# A minibinder against a streptococcal receiver domain

The target is a response regulator receiver domain protein from Streptococcus.

Target sequence: MYSIMIVEDEYLVRQGISSLVDFKKFDMQVIGEAENGIEAWEKIQAECPDIILTDINMPQMNGIKLAQLAREQYPQLHIIFLTGYDDFDYALSAVKLGADDYLLKPFSREDVEAMLIKVKKNWIRKRNSNKCMS

Starting binder: SEREELEREIKELGEEIKELRKEKNLDDEDSVRGVKFEMEDGTQVVLFYNKKGKPSPLFKIDAEDLITLLKEYLEKLKKQ

Structure prediction before any mutation:
């Protein structure tokens, strides 16, 4: 079962994701939530998840900086950015360097679920590729 | 109509949340922090939050699911 942390400073968005998405349907479980990048980084160091869903535009430590720190120490961590139209070019530059995924706001439960399916498929393919190395 | 009933309930919950936040000095000028009804196909709505700087569209949600979240938020506020 894959673990997910949700990093979002707005209560209704954070609860909307954690309450409405059926993570168990995708063999996934939310193991933590955070309201900002500093809290998230502390929790990641205590319990590293398999996936982070993180807002980009957060106070104190933004999602790009969080992703940079987390990737350096946890290279297998998959990071999905929650980005608004205003943040898109900034997020795209960061993703190009890291090859992660993003969800463009506004997003729905269905958009989150489609992304989780995509991430799960990529993990299965990557593991099978590694097994088949000659 | 069913749509009109859902819209009215969301508006009423939003006003109740706004009043309770004022009573608790949470200083939020918007009822649900800038929630807007954008009539989409079916009963979906778009949540907007007034983040510092620019307001931005955040999340698309069915009206019934939004009502559930608003009720949960209202109960959280009552507990302080």

All structures and binding effects described here are computed, not measured.

## The periphery and the second helix

The first round puts valine in place of binder Ile17 and asparagine in place of Ser31, first-helix and loop positions with no lasting target contact. The modelled interface improves. Neither new residue engages the target, so the contacts do not explain the gain. This variant becomes the template, the best design so far, to which further substitutions are made.

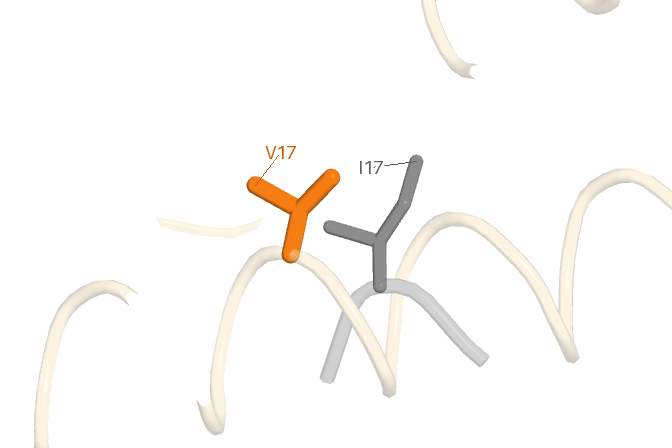
Valine in place of Ile17, with no target residue near enough to draw; close-ups show old side chains gray, new ones orange and target residues blue. Here and below, any dashes link polar atoms that lie close in one sampled model; only those that persist from model to model count as bonds in the text.

Next come alanine in place of Pro57, methionine in place of Leu69 and arginine in place of Tyr73. The third-strand proline rests on target Pro106; on the second helix, the leucine meets target Gln15 and the tyrosine covers target Tyr11 and Leu12. The modelled interface deteriorates sharply. No reliable binding position emerges, and the blame cannot be divided among the substitutions.

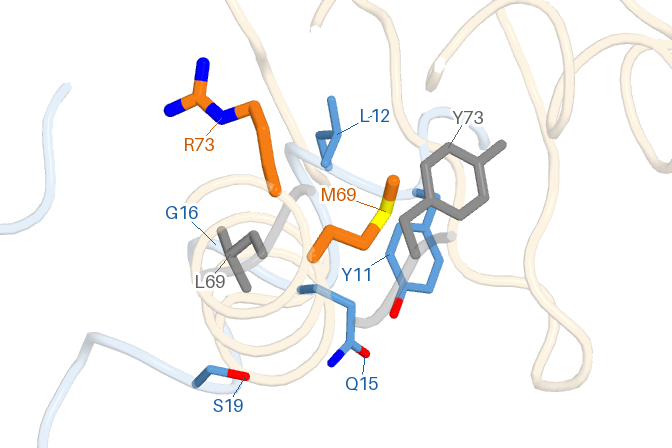
Methionine in place of Leu69 and arginine in place of Tyr73, overlaid on the template's pose beside target Tyr11, Leu12, Gln15, Gly16 and Ser19.

Asparagine in place of Leu66 alters a second-helix residue with no persistent target contact. A large deterioration of the modelled interface follows, leaving the binder's placement uncertain. The leucine may support the binder's hydrophobic core, where a polar amide would fit poorly.

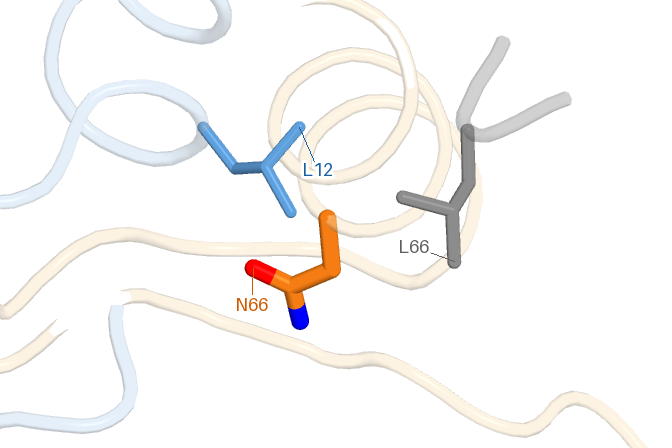
Asparagine in place of Leu66, overlaid on the template's pose near target Leu12.

## The strands and the target's acidic cluster

The fourth round tries glutamate in place of Pro57, the partner of target Pro106. The modelled interface deteriorates severely. The glutamate touches target Val13 and forms a salt bridge with target Lys105, but lies near the target's Glu8 and Asp55. Binder Arg33 and Tyr49 lose target Glu10, and binder Val46 loses target Pro106. Charge repulsion and lost packing probably outweigh the new bridge.

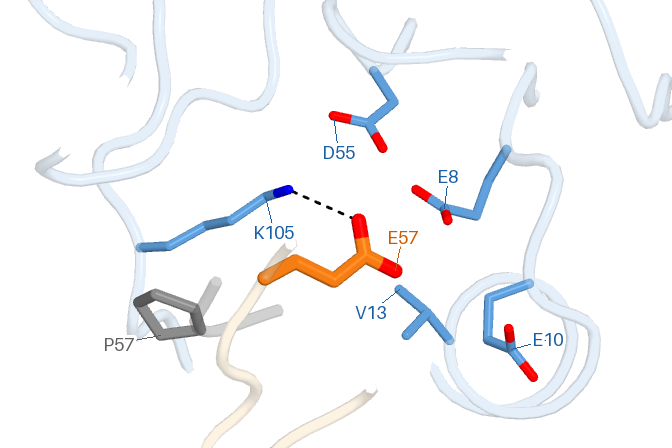
Glutamate in place of Pro57, with the old binder overlaid on the new pose, near target Glu8, Glu10, Val13, Asp55 and Lys105.

Tryptophan in place of Leu47, lysine in place of Tyr49 and aspartate in place of Lys60 arrive together. On the second strand, Leu47 grazes target Leu12 and Tyr49 lies against target Glu10; on the third, Lys60 touches target Ser108 and shares a backbone hydrogen bond with target Phe107. The modelled interface deteriorates greatly, with no convincing arrangement of the pair. Crowding or disturbed backbone pairing could contribute, but neither is tested alone.

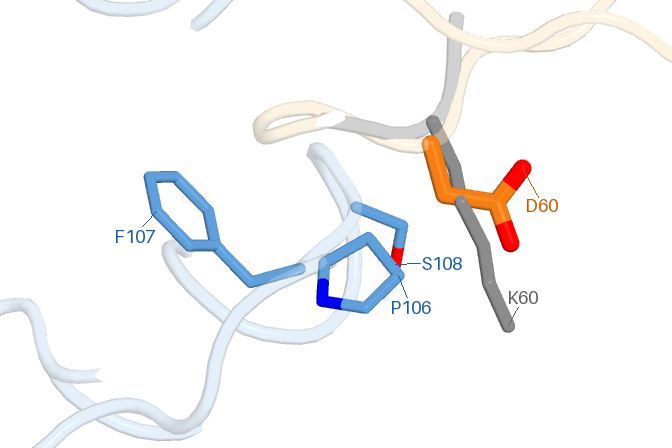
Aspartate in place of Lys60, beside target Pro106, Phe107 and Ser108.

The sixth round combines tryptophan in place of Pro57, glutamine in place of Leu58 and phenylalanine in place of Tyr73. On the target, the proline contacts Pro106, the leucine Glu10, Val13 and Lys105, and the tyrosine Tyr11 and Leu12. The modelled interface deteriorates markedly. The binder shifts: tryptophan reaches target Glu10, Val13, Asp55 and Lys105, glutamine moves onto target Pro106, and phenylalanine keeps the tyrosine's partners. The bulky indole may have taken the leucine's seat and displaced the strand.

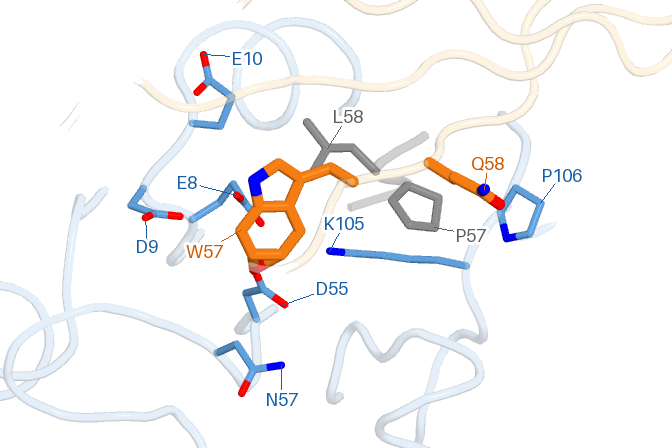
Tryptophan in place of Pro57 and glutamine in place of Leu58, with the old binder overlaid on the new pose, near target Glu8, Asp9, Glu10, Asp55, Asn57, Lys105 and Pro106.

With arginine in place of Tyr49, which lies against target Glu10, the modelled interface improves. The arginine forms salt bridges with target Glu8, Asp9, Glu10 and Asp55, and binder Phe37 gains contact with target Leu12. A long side chain with a broad, positive tip apparently suits these clustered carboxylates, despite nearby target Lys105 and the loss of binder Arg33's bridge to target Glu10. Arg49 joins the template.

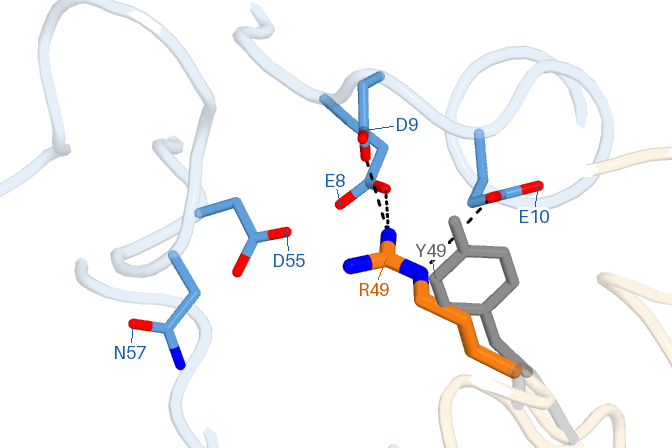
Arginine in place of Tyr49, among target Glu8, Asp9, Glu10, Asp55 and Asn57.

## Around the target's helix

The eighth round brings proline in place of Val35, tyrosine in place of Ile61 and tyrosine in place of Lys76. The old residues, in a loop, the third strand and the second helix, touch target Glu10, Leu20 and Tyr11 respectively. The modelled interface improves, and all three enter the template. Pro35 and Tyr61 settle against target Leu12, Tyr61 also hydrogen-bonds to its backbone, and Tyr76 meets target Tyr11. Fuller enclosure of this hydrophobic patch is a plausible shared benefit.

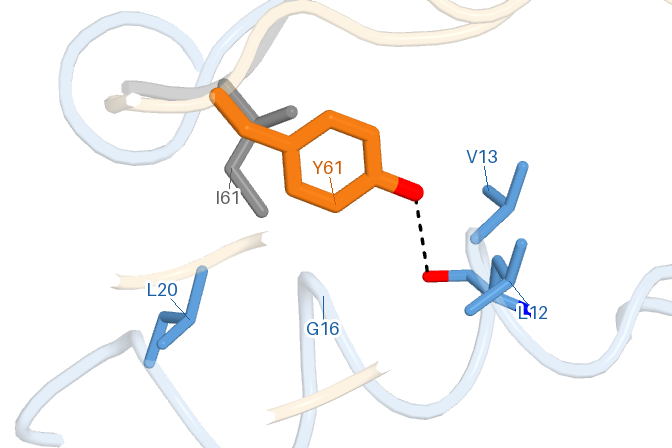
Tyrosine in place of Ile61, beside target Leu12, Val13, Gly16 and Leu20.

Tyrosine in place of Leu70 enlarges a second-helix residue that touches target Leu12. The modelled interface deteriorates. The ring keeps that contact while binder Phe37 loses it, suggesting that there is little spare room.

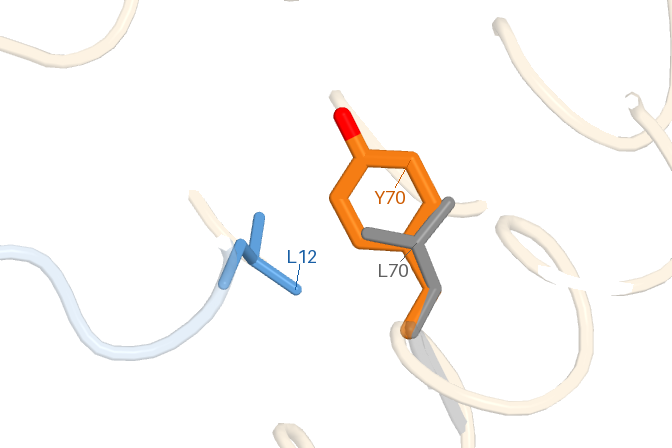
Tyrosine in place of Leu70, beside target Leu12.

The tenth round puts isoleucine in place of Leu58, histidine in place of Phe59 and glutamate in place of Tyr76. Leu58 contacts target Glu10, Val13 and Lys105 and pairs with the backbone of target Phe107. Its neighbour Phe59 lies among target Val13, Gly16, Phe107 and Ser108, while Tyr76 meets target Tyr11. The modelled interface deteriorates steeply, and no dependable docking remains. Reshaping these contacts and making them more polar probably costs hydrophobic packing.

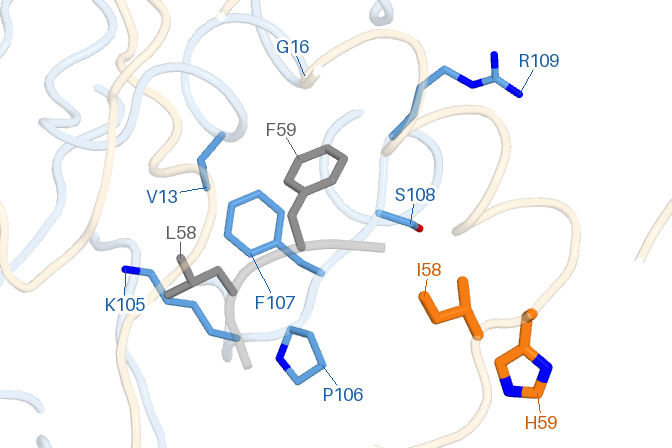
Isoleucine in place of Leu58 and histidine in place of Phe59, overlaid on the template's pose near target Val13, Gly16 and Lys105 through Arg109.

## The loops and neighbouring contacts

Arginine in place of Lys51 changes a loop residue with no stable target contact in the template. The modelled interface is essentially unchanged, so the lysine stays. The arginine only brushes target Asp86, probably too lightly to matter, and binder Asp62 comes near the like-charged target Glu110.

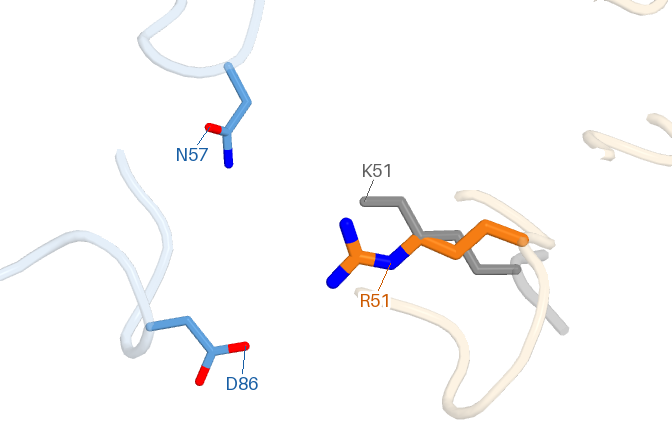
Arginine in place of Lys51, near target Asn57 and Asp86.

Glutamate in place of Pro57, arginine in place of Leu70 and lysine in place of Tyr76 change the partners of target Pro106, Leu12 and Tyr11 respectively. Deterioration of the modelled interface is severe. The binder cannot be placed with confidence, plausibly because charges now occupy largely nonpolar sites; the glutamate was already damaging alone.

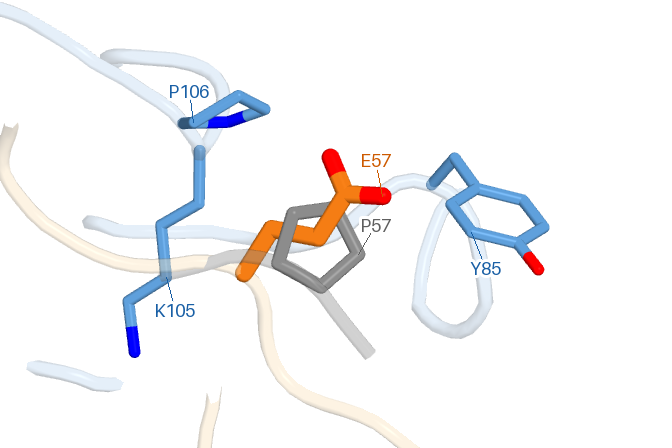
Glutamate in place of Pro57, near target Tyr85, Lys105 and Pro106.

The thirteenth round pairs isoleucine in place of first-strand Lys36 with arginine in place of Lys51; neither lysine consistently reaches the target. The modelled interface holds about level, and the template is kept. The replacements make no lasting contact either.

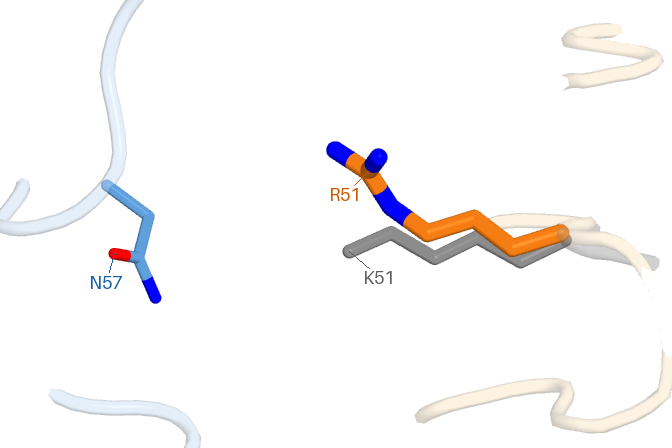
Arginine in place of Lys51, near target Asn57.

Serine in place of Asp28, a loop residue away from the target, leaves the modelled interface much as it was. The serine is also out of reach and is not retained.

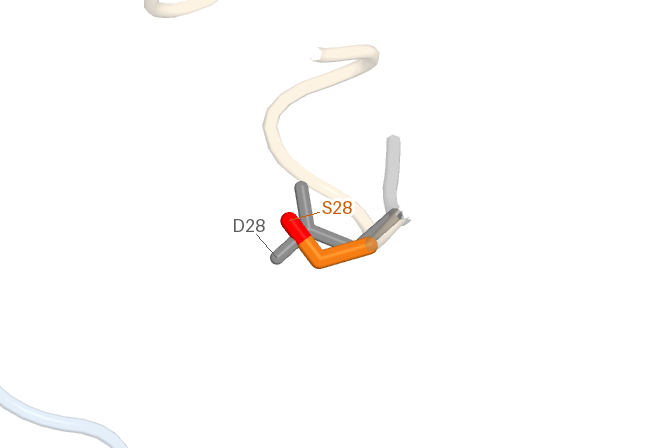
Serine in place of Asp28, with no target residue near enough to draw.

## The helical face and the strand edge

The fifteenth round sets glutamate in place of Asp65, arginine in place of Glu72 and arginine in place of Tyr73, all on the second helix. Asp65 touches target Leu20, Glu72 skims target Tyr11, and Tyr73 covers target Tyr11 and Leu12. The modelled interface deteriorates. Glu65 adds a salt bridge to target Arg109 and Arg72 a hydrogen bond to target Ser19, but Arg73 reaches only target Tyr11, which binder Tyr76 releases. The polar gains seem not to repay the lost packing.

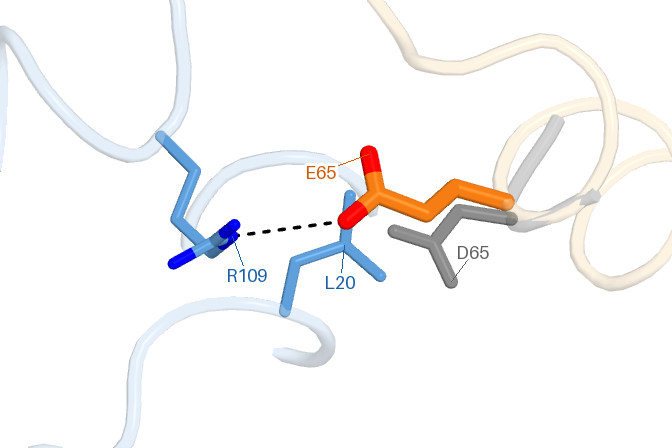
Glutamate in place of Asp65, beside target Leu20 and Arg109.

Tryptophan in place of Phe37, leucine in place of Pro57 and tryptophan in place of Asp62 all fall on strands. The old residues respectively touch target Leu12, touch target Pro106 and form a salt bridge with target Arg109. Here the modelled interface deteriorates. Leu57 keeps its partner, but Trp37 loses steady contact, Trp62 trades the bridge for a hydrogen bond to target Glu110, and binder Leu58 leaves target Glu10. Any of these losses could contribute.

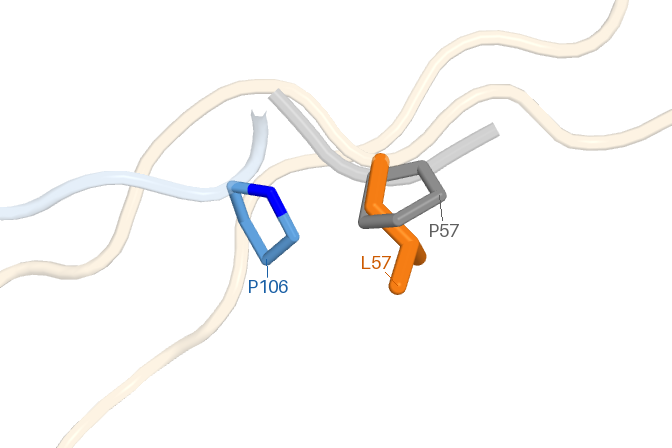
Leucine in place of Pro57, beside target Pro106.

Isoleucine in place of Tyr73 changes the residue spanning target Tyr11 and Leu12. The modelled interface deteriorates drastically, and no trustworthy complex is predicted. A shorter, β-branched side chain probably cannot cover both residues and may suit the helix less well.

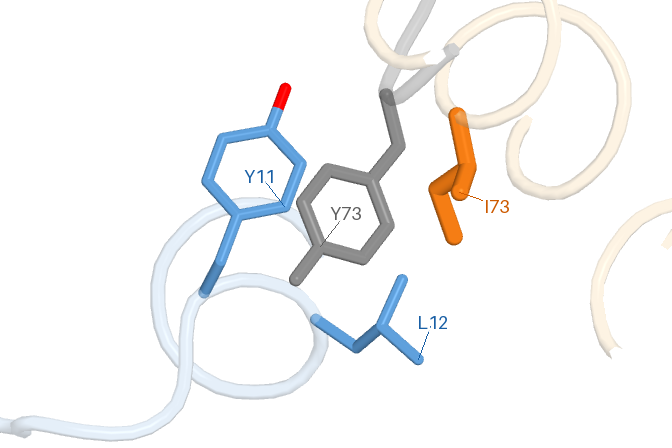
Isoleucine in place of Tyr73, beside target Tyr11 and Leu12.

## The interface as a whole

The best design is the template from the eighth round, carrying Val17, Asn31, Pro35, Arg49, Tyr61 and Tyr76. Its modelled interface is greatly improved over the start and is predicted with confidence.

Final binder: SEREELEREIKELGEEVKELRKEKNLDDEDNVRGPKFEMEDGTQVVLFRNKKGKPSPLFKYDAEDLITLLKEYLEYLKKQ

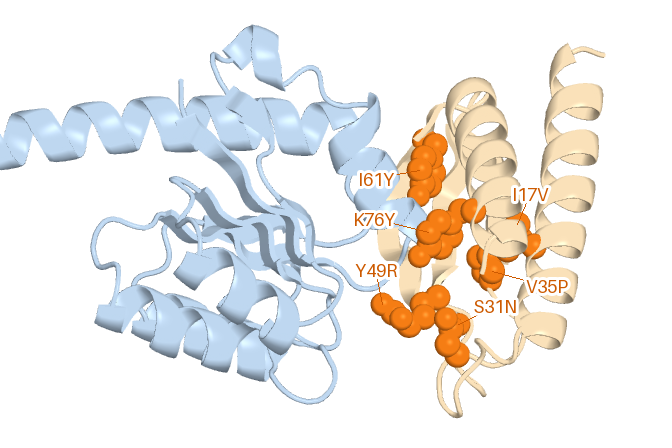
The final complex, with the target pale blue, the binder pale orange and side chains that differ from the start as orange spheres.

The predictions favor a close nonpolar enclosure of target Leu12, supplied by binder Pro35, Phe37, Leu47, Tyr61, Leu70 and Tyr73, with the rings of Tyr73 and Tyr76 against target Tyr11. They also favor arginine at binder position 49, facing the acidic cluster and bridging target Asp9 and Glu10 in the final model. Along the third strand, the favored design keeps Pro57 on target Pro106, hydrophobic Leu58 and Phe59 over target Val13, and Asp62 opposite target Arg109, while the backbones of binder Leu58 and Lys60 pair with target Phe107.

Single substitutions argue against negative charge at binder position 57, a small polar residue at 66, extra bulk at 70 and isoleucine at 73. Combined substitutions suggest, less directly, avoiding any trade of established packing for new polar contacts at the rim.